Designing a minibinder against S-ribosylhomocysteine lyase

This site on S-ribosylhomocysteine lyase from Streptococcus equi subsp. equi poses a problem of mixed chemistry. Its helices present aromatic and aliphatic side chains, while the neighboring loops carry charges of both signs. A binder has to cover the greasy parts while compensating any polar groups that lose their water in the process.

The target sequence is: MPKEVIVESFELDHTIVKAPYVRLISEEFGPQGDVITNFDVRLVQPNQAAIETAGLHTIEHLLAKLIRQRIDGMIDCSPFGCRTGFHLIMWGKHSSTDIAKIITSSLEEIATSITWEDVPGTTIESCGNYKDHSLFAAKEWAQLILKQGISDDPFNRHVTS

The 77-residue starting minibinder is: SRIEAARELVEEADLEDEAAARAIGEFSSAVEFYELTKESADTEPVFAKIDEVLPEILRHVDEALAERIIELVDELR

In silico complex, binder last:
Amino acid sequence: MPKEVIVESFELDHTIVKAPYVRLISEEFGPQGDVITNFDVRLVQPNQAAIETAGLHTIEHLLAKLIRQRIDGMIDCSPFGCRTGFHLIMWGKHSSTDIAKIITSSLEEIATSITWEDVPGTTIESCGNYKDHSLFAAKEWAQLILKQGISDDPFNRHVTS
Amino acid sequence: SRIEAARELVEEADLEDEAAARAIGEFSSAVEFYELTKESADTEPVFAKIDEVLPEILRHVDEALAERIIELVDELR
């Protein structure tokens, strides 16, 4: 019999969410009690916009550093194929509220003070597509996202501080 | 559009110099950002970025291509 498969991302009704937001996708429990938490960090409204590849790529590299500077336990922050946001995978339990604050703070730094020299992994040796970057786009998207505010609730906008 | 034509012309240059390649990437991203957000965002930052990076691009193309790129970009202002 074919295995019945459920993919969490396909179970979300993307027409009722109100980006930008952080949404708790799942908590996974290991045999020794360790927890892995998966977040949907949605930066642009699904089906209305997408971040172009160079901007998305630069944001990915910056978030890899900026989130790690703010909180322990980051495993990975990977863009969605649809280019509307990122999966953030963490060791431990974390609230959507705390993650939304960390993403907000990270985007504030991108928008205001990050220079090209601050972007990690932009050489041919350290990046698989090193020319596909734009700090300009990363900053402009950060500003647009921050103007809207990052909600800790995907369905009922609640922007903390 | 003319800004799309300028972008395509710049991208076809496909320069190997690292500074030129970076400038091409920034130009292309600025154009794409403009196209995605022009109805909802301020367009002045886009043209400011184009003005910033265009000289490096132009330094690496022949005179005929440079003139075409400048002409297309100037028509957008």

All structures and outcomes here come from comparing computed models, and none has been measured. Each round makes one substitution in the working design, meaning the best binder so far. At the outset, the binder's second helix supplies most of the contacts, with help from the following loop and the third helix.

Round 1 introduces Leu36→Gln in the second helix, and predicted binding improves. The leucine only grazes the target's Ala50, Glu52 and Trp141, whereas glutamine makes a hydrogen bond to the backbone of Ala50. An amide probably suits this exposed loop better than a hydrocarbon does. Other contacts shift too, with the binder's Thr37 gaining the target's Leu144 and the binder's Phe33 losing the target's Phe136. Gln36 is carried forward.

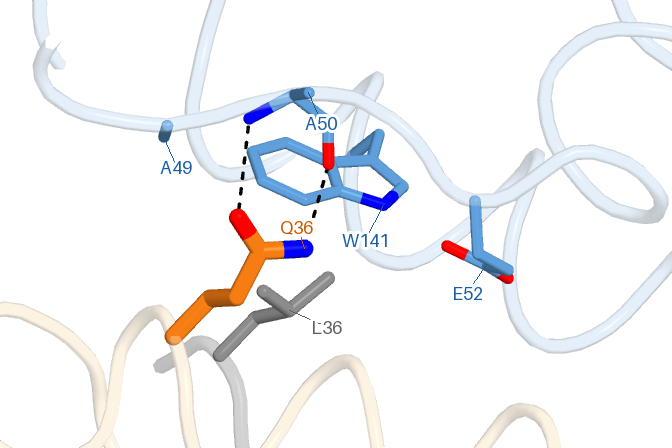
Leu36→Gln, with the old side chain in gray, the new one in orange, and the target's Ala49, Ala50, Glu52 and Trp141 in blue. Here and below, any dashes link polar atoms that lie close in one sampled model; only those that persist from model to model count as bonds in the text.

Round 2 tries Arg22→Lys in the same helix: a probable impairment, according to the model. Arginine rests against the target's Trp116, but lysine finds no lasting partner, and the binder's Glu26 loses its hold on the target's Ser134. Since the charge is unchanged, the likely difference is arginine's flat guanidinium group, which lies well against aromatic rings. Arg22 stays.

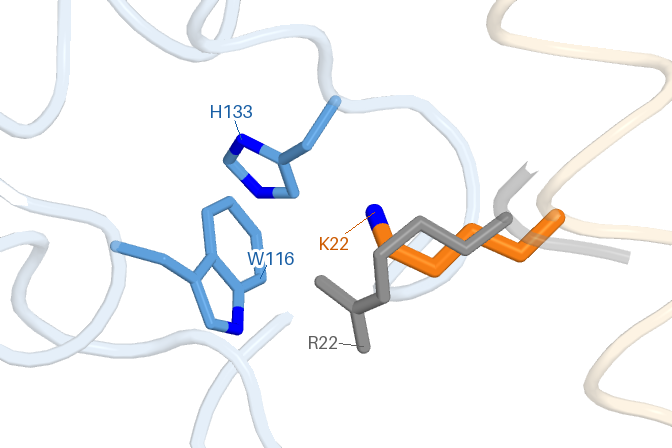
Arg22→Lys beside the target's Trp116 and His133.

Introduce Ser29→Lys in round 3, and what you get is a steep decline in predicted binding. This serine, midway along the second helix, sits against the target's Glu52 and hydrogen bonds to it. With lysine, the binder can no longer be placed reliably on the target. A long side chain may simply not fit here, whatever its attraction to glutamate. The serine is kept.

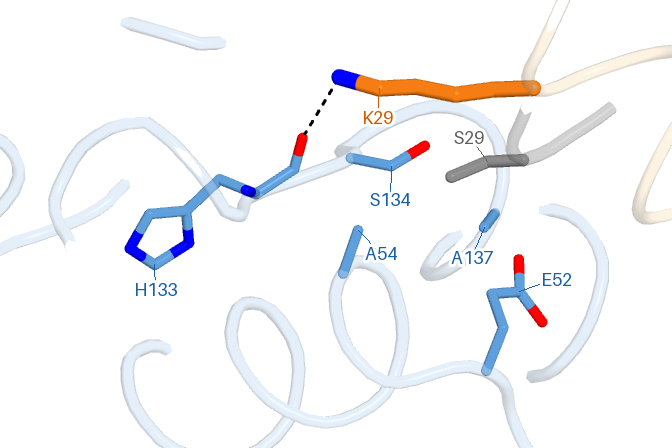
Ser29→Lys with the target's Glu52, Ala54, His133, Ser134 and Ala137.

With Thr37→Asp in round 4, the binder is expected to hold the target far less firmly. Threonine, toward the end of the second helix, nestles against the target's Trp141 and Leu144, while the aspartate variant yields no trustworthy arrangement of the complex. The cost of stripping water from a carboxylate on a hydrophobic patch is a plausible cause. Thr37 remains.

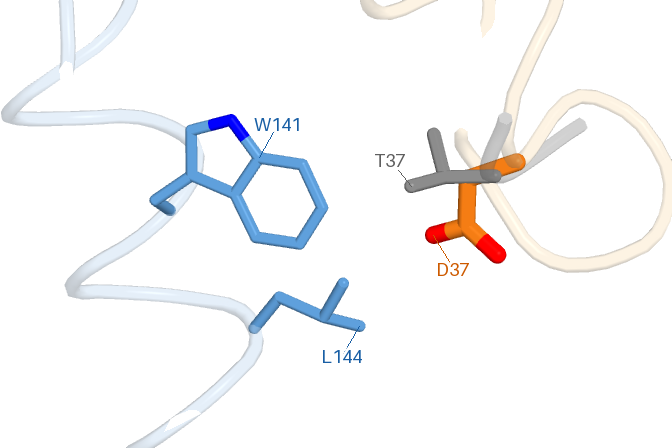
Thr37→Asp next to the target's Trp141 and Leu144.

In round 5, the calculations indicate that Ser40→Glu strongly favors complex formation. In the loop after the second helix, serine just brushes the target's Leu144, and glutamate brushes Lys147 and Gln148 as well. Attraction to that lysine is conceivable, but such light contacts do not explain so large a gain. Elsewhere, the binder's Arg7 now lies near the target's Arg83. Glu40 joins the working design.

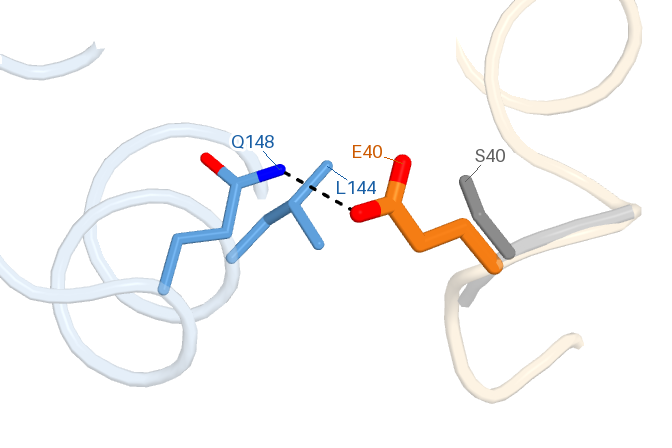
Ser40→Glu with the target's Leu144 and Gln148.

As for Val10→Lys in round 6, modelled binding improves. Valine, on the first helix, has no consistent contact with the target, whereas lysine reaches the target's Asp132 and forms a salt bridge. The binder's Glu26 also settles against the target's Phe136 and hydrogen bonds to its backbone. The new charge pair appears to extend the interface and may steady its neighbors. Lys10 is adopted alongside Gln36 and Glu40.

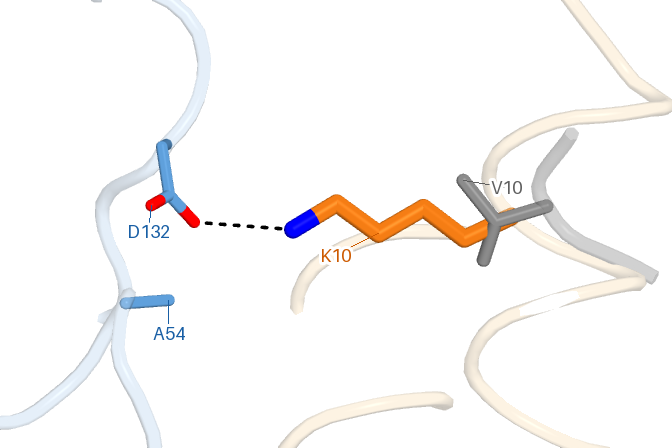
Val10→Lys with the target's Ala54 and Asp132.

Round 7 brings Glu32→Arg in the second helix: a large predicted impairment. Both side chains lie against the target's Glu52, so charge alone would suggest a gain. No salt bridge appears, however. The binder's Glu26 loses its contacts with the target's Phe136, and the binder's Arg7 leaves the target's Arg83, which suggests a disturbance in how the binder sits. Glu32 is retained.

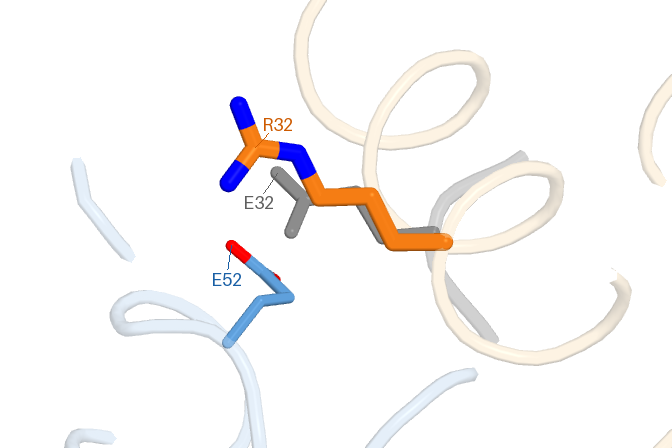
Glu32→Arg beside the target's Glu52.

Make the substitution Lys49→Ala in round 8, and computed binding declines. From the third helix, either residue touches the target's Phe136. Lysine's long hydrocarbon stem presumably covers the ring better than a methyl group can. The binder's Val46 comes into contact with that ring, and its Glu26 bonds to the backbone of the target's Leu135, but these do not make up the difference. Lys49 stays.

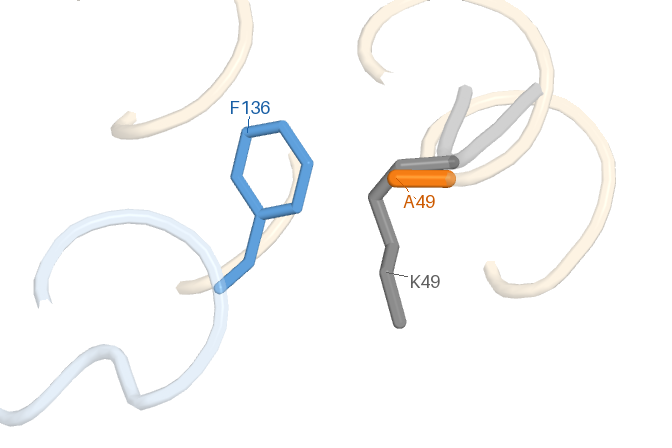
Lys49→Ala next to the target's Phe136.

With Glu32→His in round 9, the binder is predicted to hold the target about as firmly. Histidine keeps the contact with the target's Glu52 and adds hydrogen bonds to the target backbone at Ala50 and Glu52. Losses elsewhere may offset these, since the binder's Glu26 no longer leans on the target's Phe136. Extra hydrogen bonds need not bring a net gain, and the working design is unchanged.

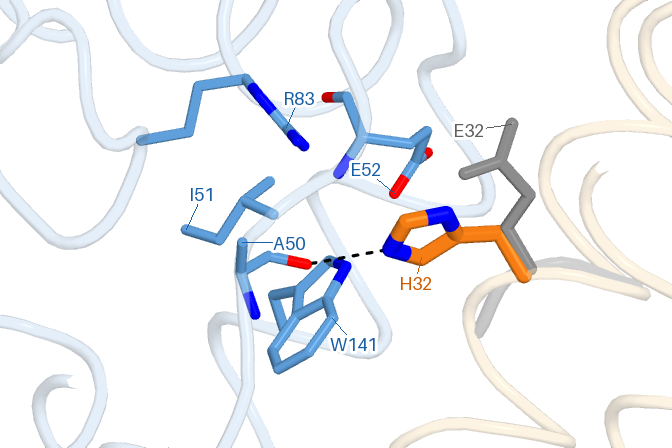
Glu32→His among the target's Ala50, Ile51, Glu52, Arg83 and Trp141.

In round 10, the calculations find Glu40→Thr roughly neutral toward complex formation. Threonine gives up the glancing contacts with the target's Leu144, Lys147 and Gln148 at no evident cost, which argues against an important charge pair at this loop position. Glu40 remains in place.

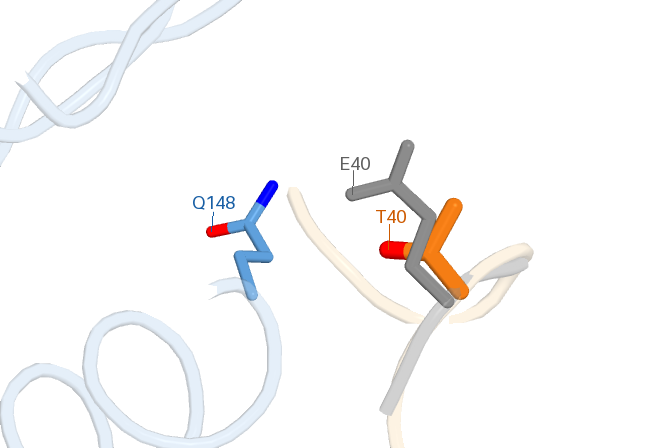
Glu40→Thr with the target's Gln148.

When it comes to Glu26→Gln in round 11, predicted binding suffers. This second-helix glutamate fits against the target's Ser134 and Phe136, hydrogen bonding to the serine and to the phenylalanine's backbone. Glutamine merely skims both, and the binder's Ser29 switches its hydrogen bond from the target's Glu52 to Ser134. With size nearly unchanged, the charged carboxylate is probably the better acceptor for these hydroxyl and backbone donors. Glu26 is kept.

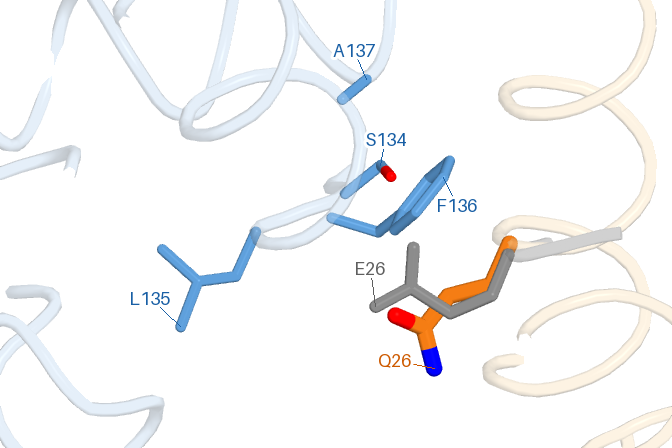
Glu26→Gln with the target's Ser134, Leu135, Phe136 and Ala137.

Round 12 tests Glu40→Ser: probably a wash, by the prediction. The restored serine grazes the target's Leu144, and the binder's Val46 picks up contact with the target's Phe136. This reverses round 5 without giving back its large gain. Lys10 has arrived since then and might make Glu40 dispensable, but the contacts do not settle the matter. The working design keeps Glu40, with its value in doubt.

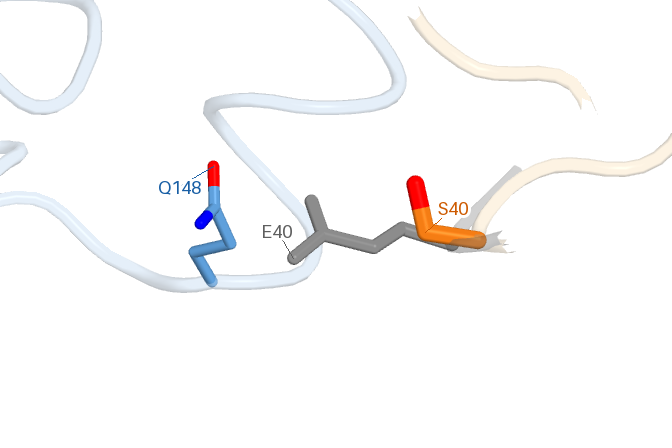
Glu40→Ser with the target's Gln148.

Put Arg7→Glu into the first helix in round 13, and the result is a sharp fall in modelled binding. Arginine sits near the target's Arg83, an apparently repulsive pairing, yet glutamate forms no stable contact in its place. The contacts leave this result unexplained, a reminder that an apparent charge clash is not always worth reversing. Arg7 stays.

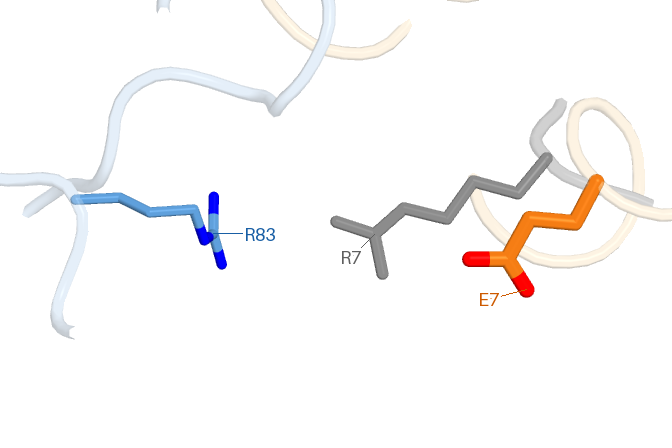
Arg7→Glu with the target's Arg83.

With Glu32→Lys in round 14, the binder's predicted hold on the target is much weaker. Lysine still lies against the target's Glu52, but the binder's Lys10 loses its salt bridge to the target's Asp132, and the binder's Glu26 loses its bond to the target's Phe136 backbone. Given that arginine also fares badly and the largely uncharged histidine is tolerated, a long, positive side chain seems to be the trouble. Glu32 is again retained.

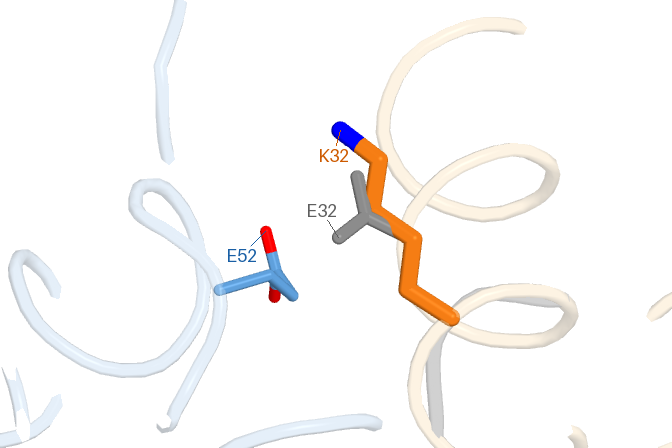
Glu32→Lys beside the target's Glu52.

In round 15, the calculations indicate that Glu26→Ser strongly disfavors complex formation. Serine keeps only a faint touch on the target's Ser134 and none on Phe136. It seems to lack both the reach for glutamate's hydrogen bonds and the bulk for its packing. A new bond from the binder's Arg22 to the backbone of the target's Thr122 does not compensate, and the substitution is dropped.

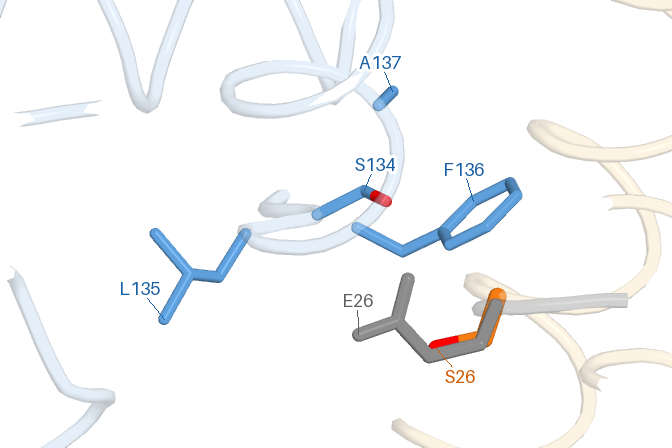
Glu26→Ser with the target's Ser134, Leu135, Phe136 and Ala137.

In the case of Glu26→Thr, round 16, expected binding suffers. Threonine stays against the target's Phe136 but loses glutamate's hydrogen bonds, and the binder's Ser29 again trades the target's Glu52 for Ser134. The extra methyl group may explain why the loss is milder than with serine. None of these neutral replacements reproduces the carboxylate's bonding, and Glu26 stays.

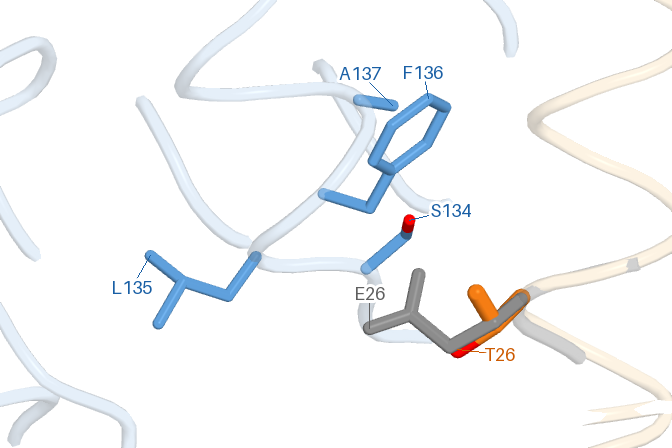
Glu26→Thr with the target's Ser134, Leu135, Phe136 and Ala137.

Round 17 is Thr37→Tyr: a severe impairment in the model. Tyrosine keeps contact with the target's Trp141 and Leu144 and adds Ala49, while the binder's Asp14 gains a salt bridge to the target's Lys131. Nothing in those contacts accounts for the loss. Taken with the aspartate result, it suggests that this position needs a side chain both compact and uncharged. Thr37 is kept.

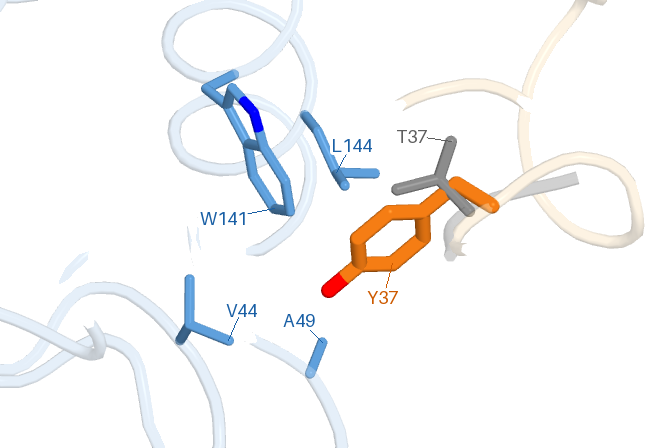
Thr37→Tyr among the target's Val44, Ala49, Trp141 and Leu144.

Introduce Pro45→Met in round 18, and you get a decline in predicted binding. Both residues make only marginal contact with the target's Phe136 and Glu140, so the interface offers no clear reason. Proline's rigid backbone may help set the start of the third helix. Pro45 remains.

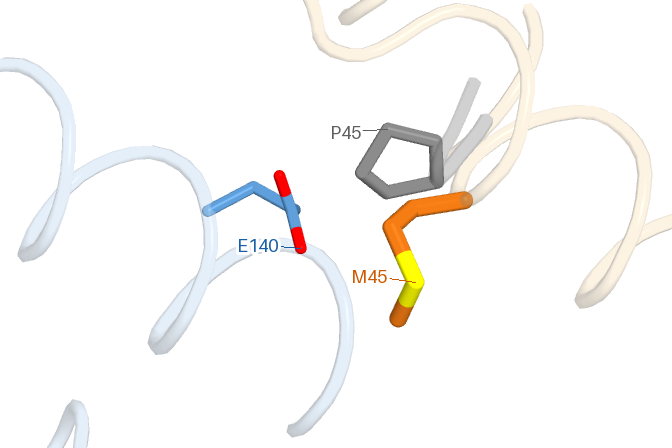
Pro45→Met near the target's Glu140.

With Lys10→Met in round 19, the binder is computed to hold the target less firmly. Methionine has similar reach but no charge, and the salt bridge to the target's Asp132 disappears, along with the contacts between the binder's Glu26 and the target's Phe136. This mirrors round 6 and supports the inference that lysine's charge is what counts here. Lys10 stays.

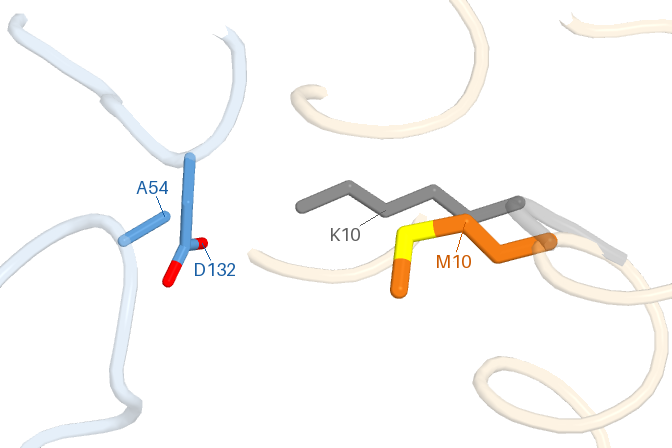
Lys10→Met with the target's Ala54 and Asp132.

The best design overall is the one reached in round 6, combining Leu36→Gln, Ser40→Glu and Val10→Lys. It is predicted to bind far better than the starting minibinder, and its interface is modelled with confidence.

Its sequence is: SRIEAARELKEEADLEDEAAARAIGEFSSAVEFYEQTKEEADTEPVFAKIDEVLPEILRHVDEALAERIIELVDELR

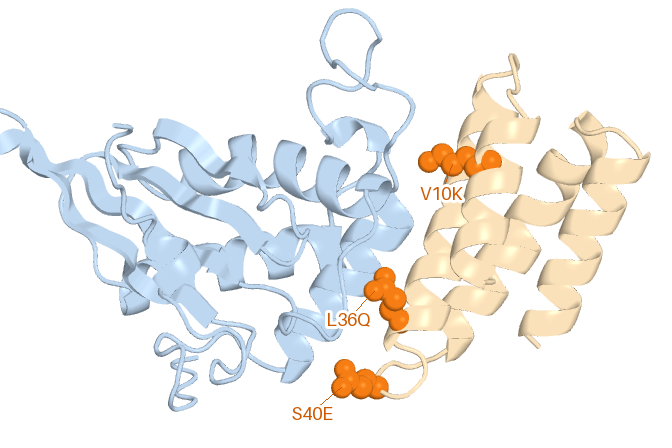
The whole final complex, with the target in pale blue, the binder in pale orange, and the side chains that differ from the start as orange spheres.

Against this target, the predictions favor a second helix that matches each patch it crosses. They prefer a carboxylate at binder position 26 for the target's Ser134 and Phe136 backbone, a small hydrogen bonding residue at 29 for the target's Glu52, and glutamine at 36 for the target's Ala50 backbone. Arginine at 22 suits the target's Trp116, and a compact, neutral threonine at 37 suits its Trp141 and Leu144. The binder's Ala30 and Phe33 also pack into the interface, though neither was varied.

From the flanking helices, the models favor a positive side chain at binder position 10 for the target's Asp132 and a long one at 49 over the target's Phe136. They also favor keeping the binder's Arg7 and Pro45, for less clear reasons, while position 40 accepts glutamate, threonine or serine in the final design. The changes they advise against most strongly are lysine at 29, lysine or arginine at 32, aspartate or a bulky ring at 37, serine at 26, and charge reversal at 7.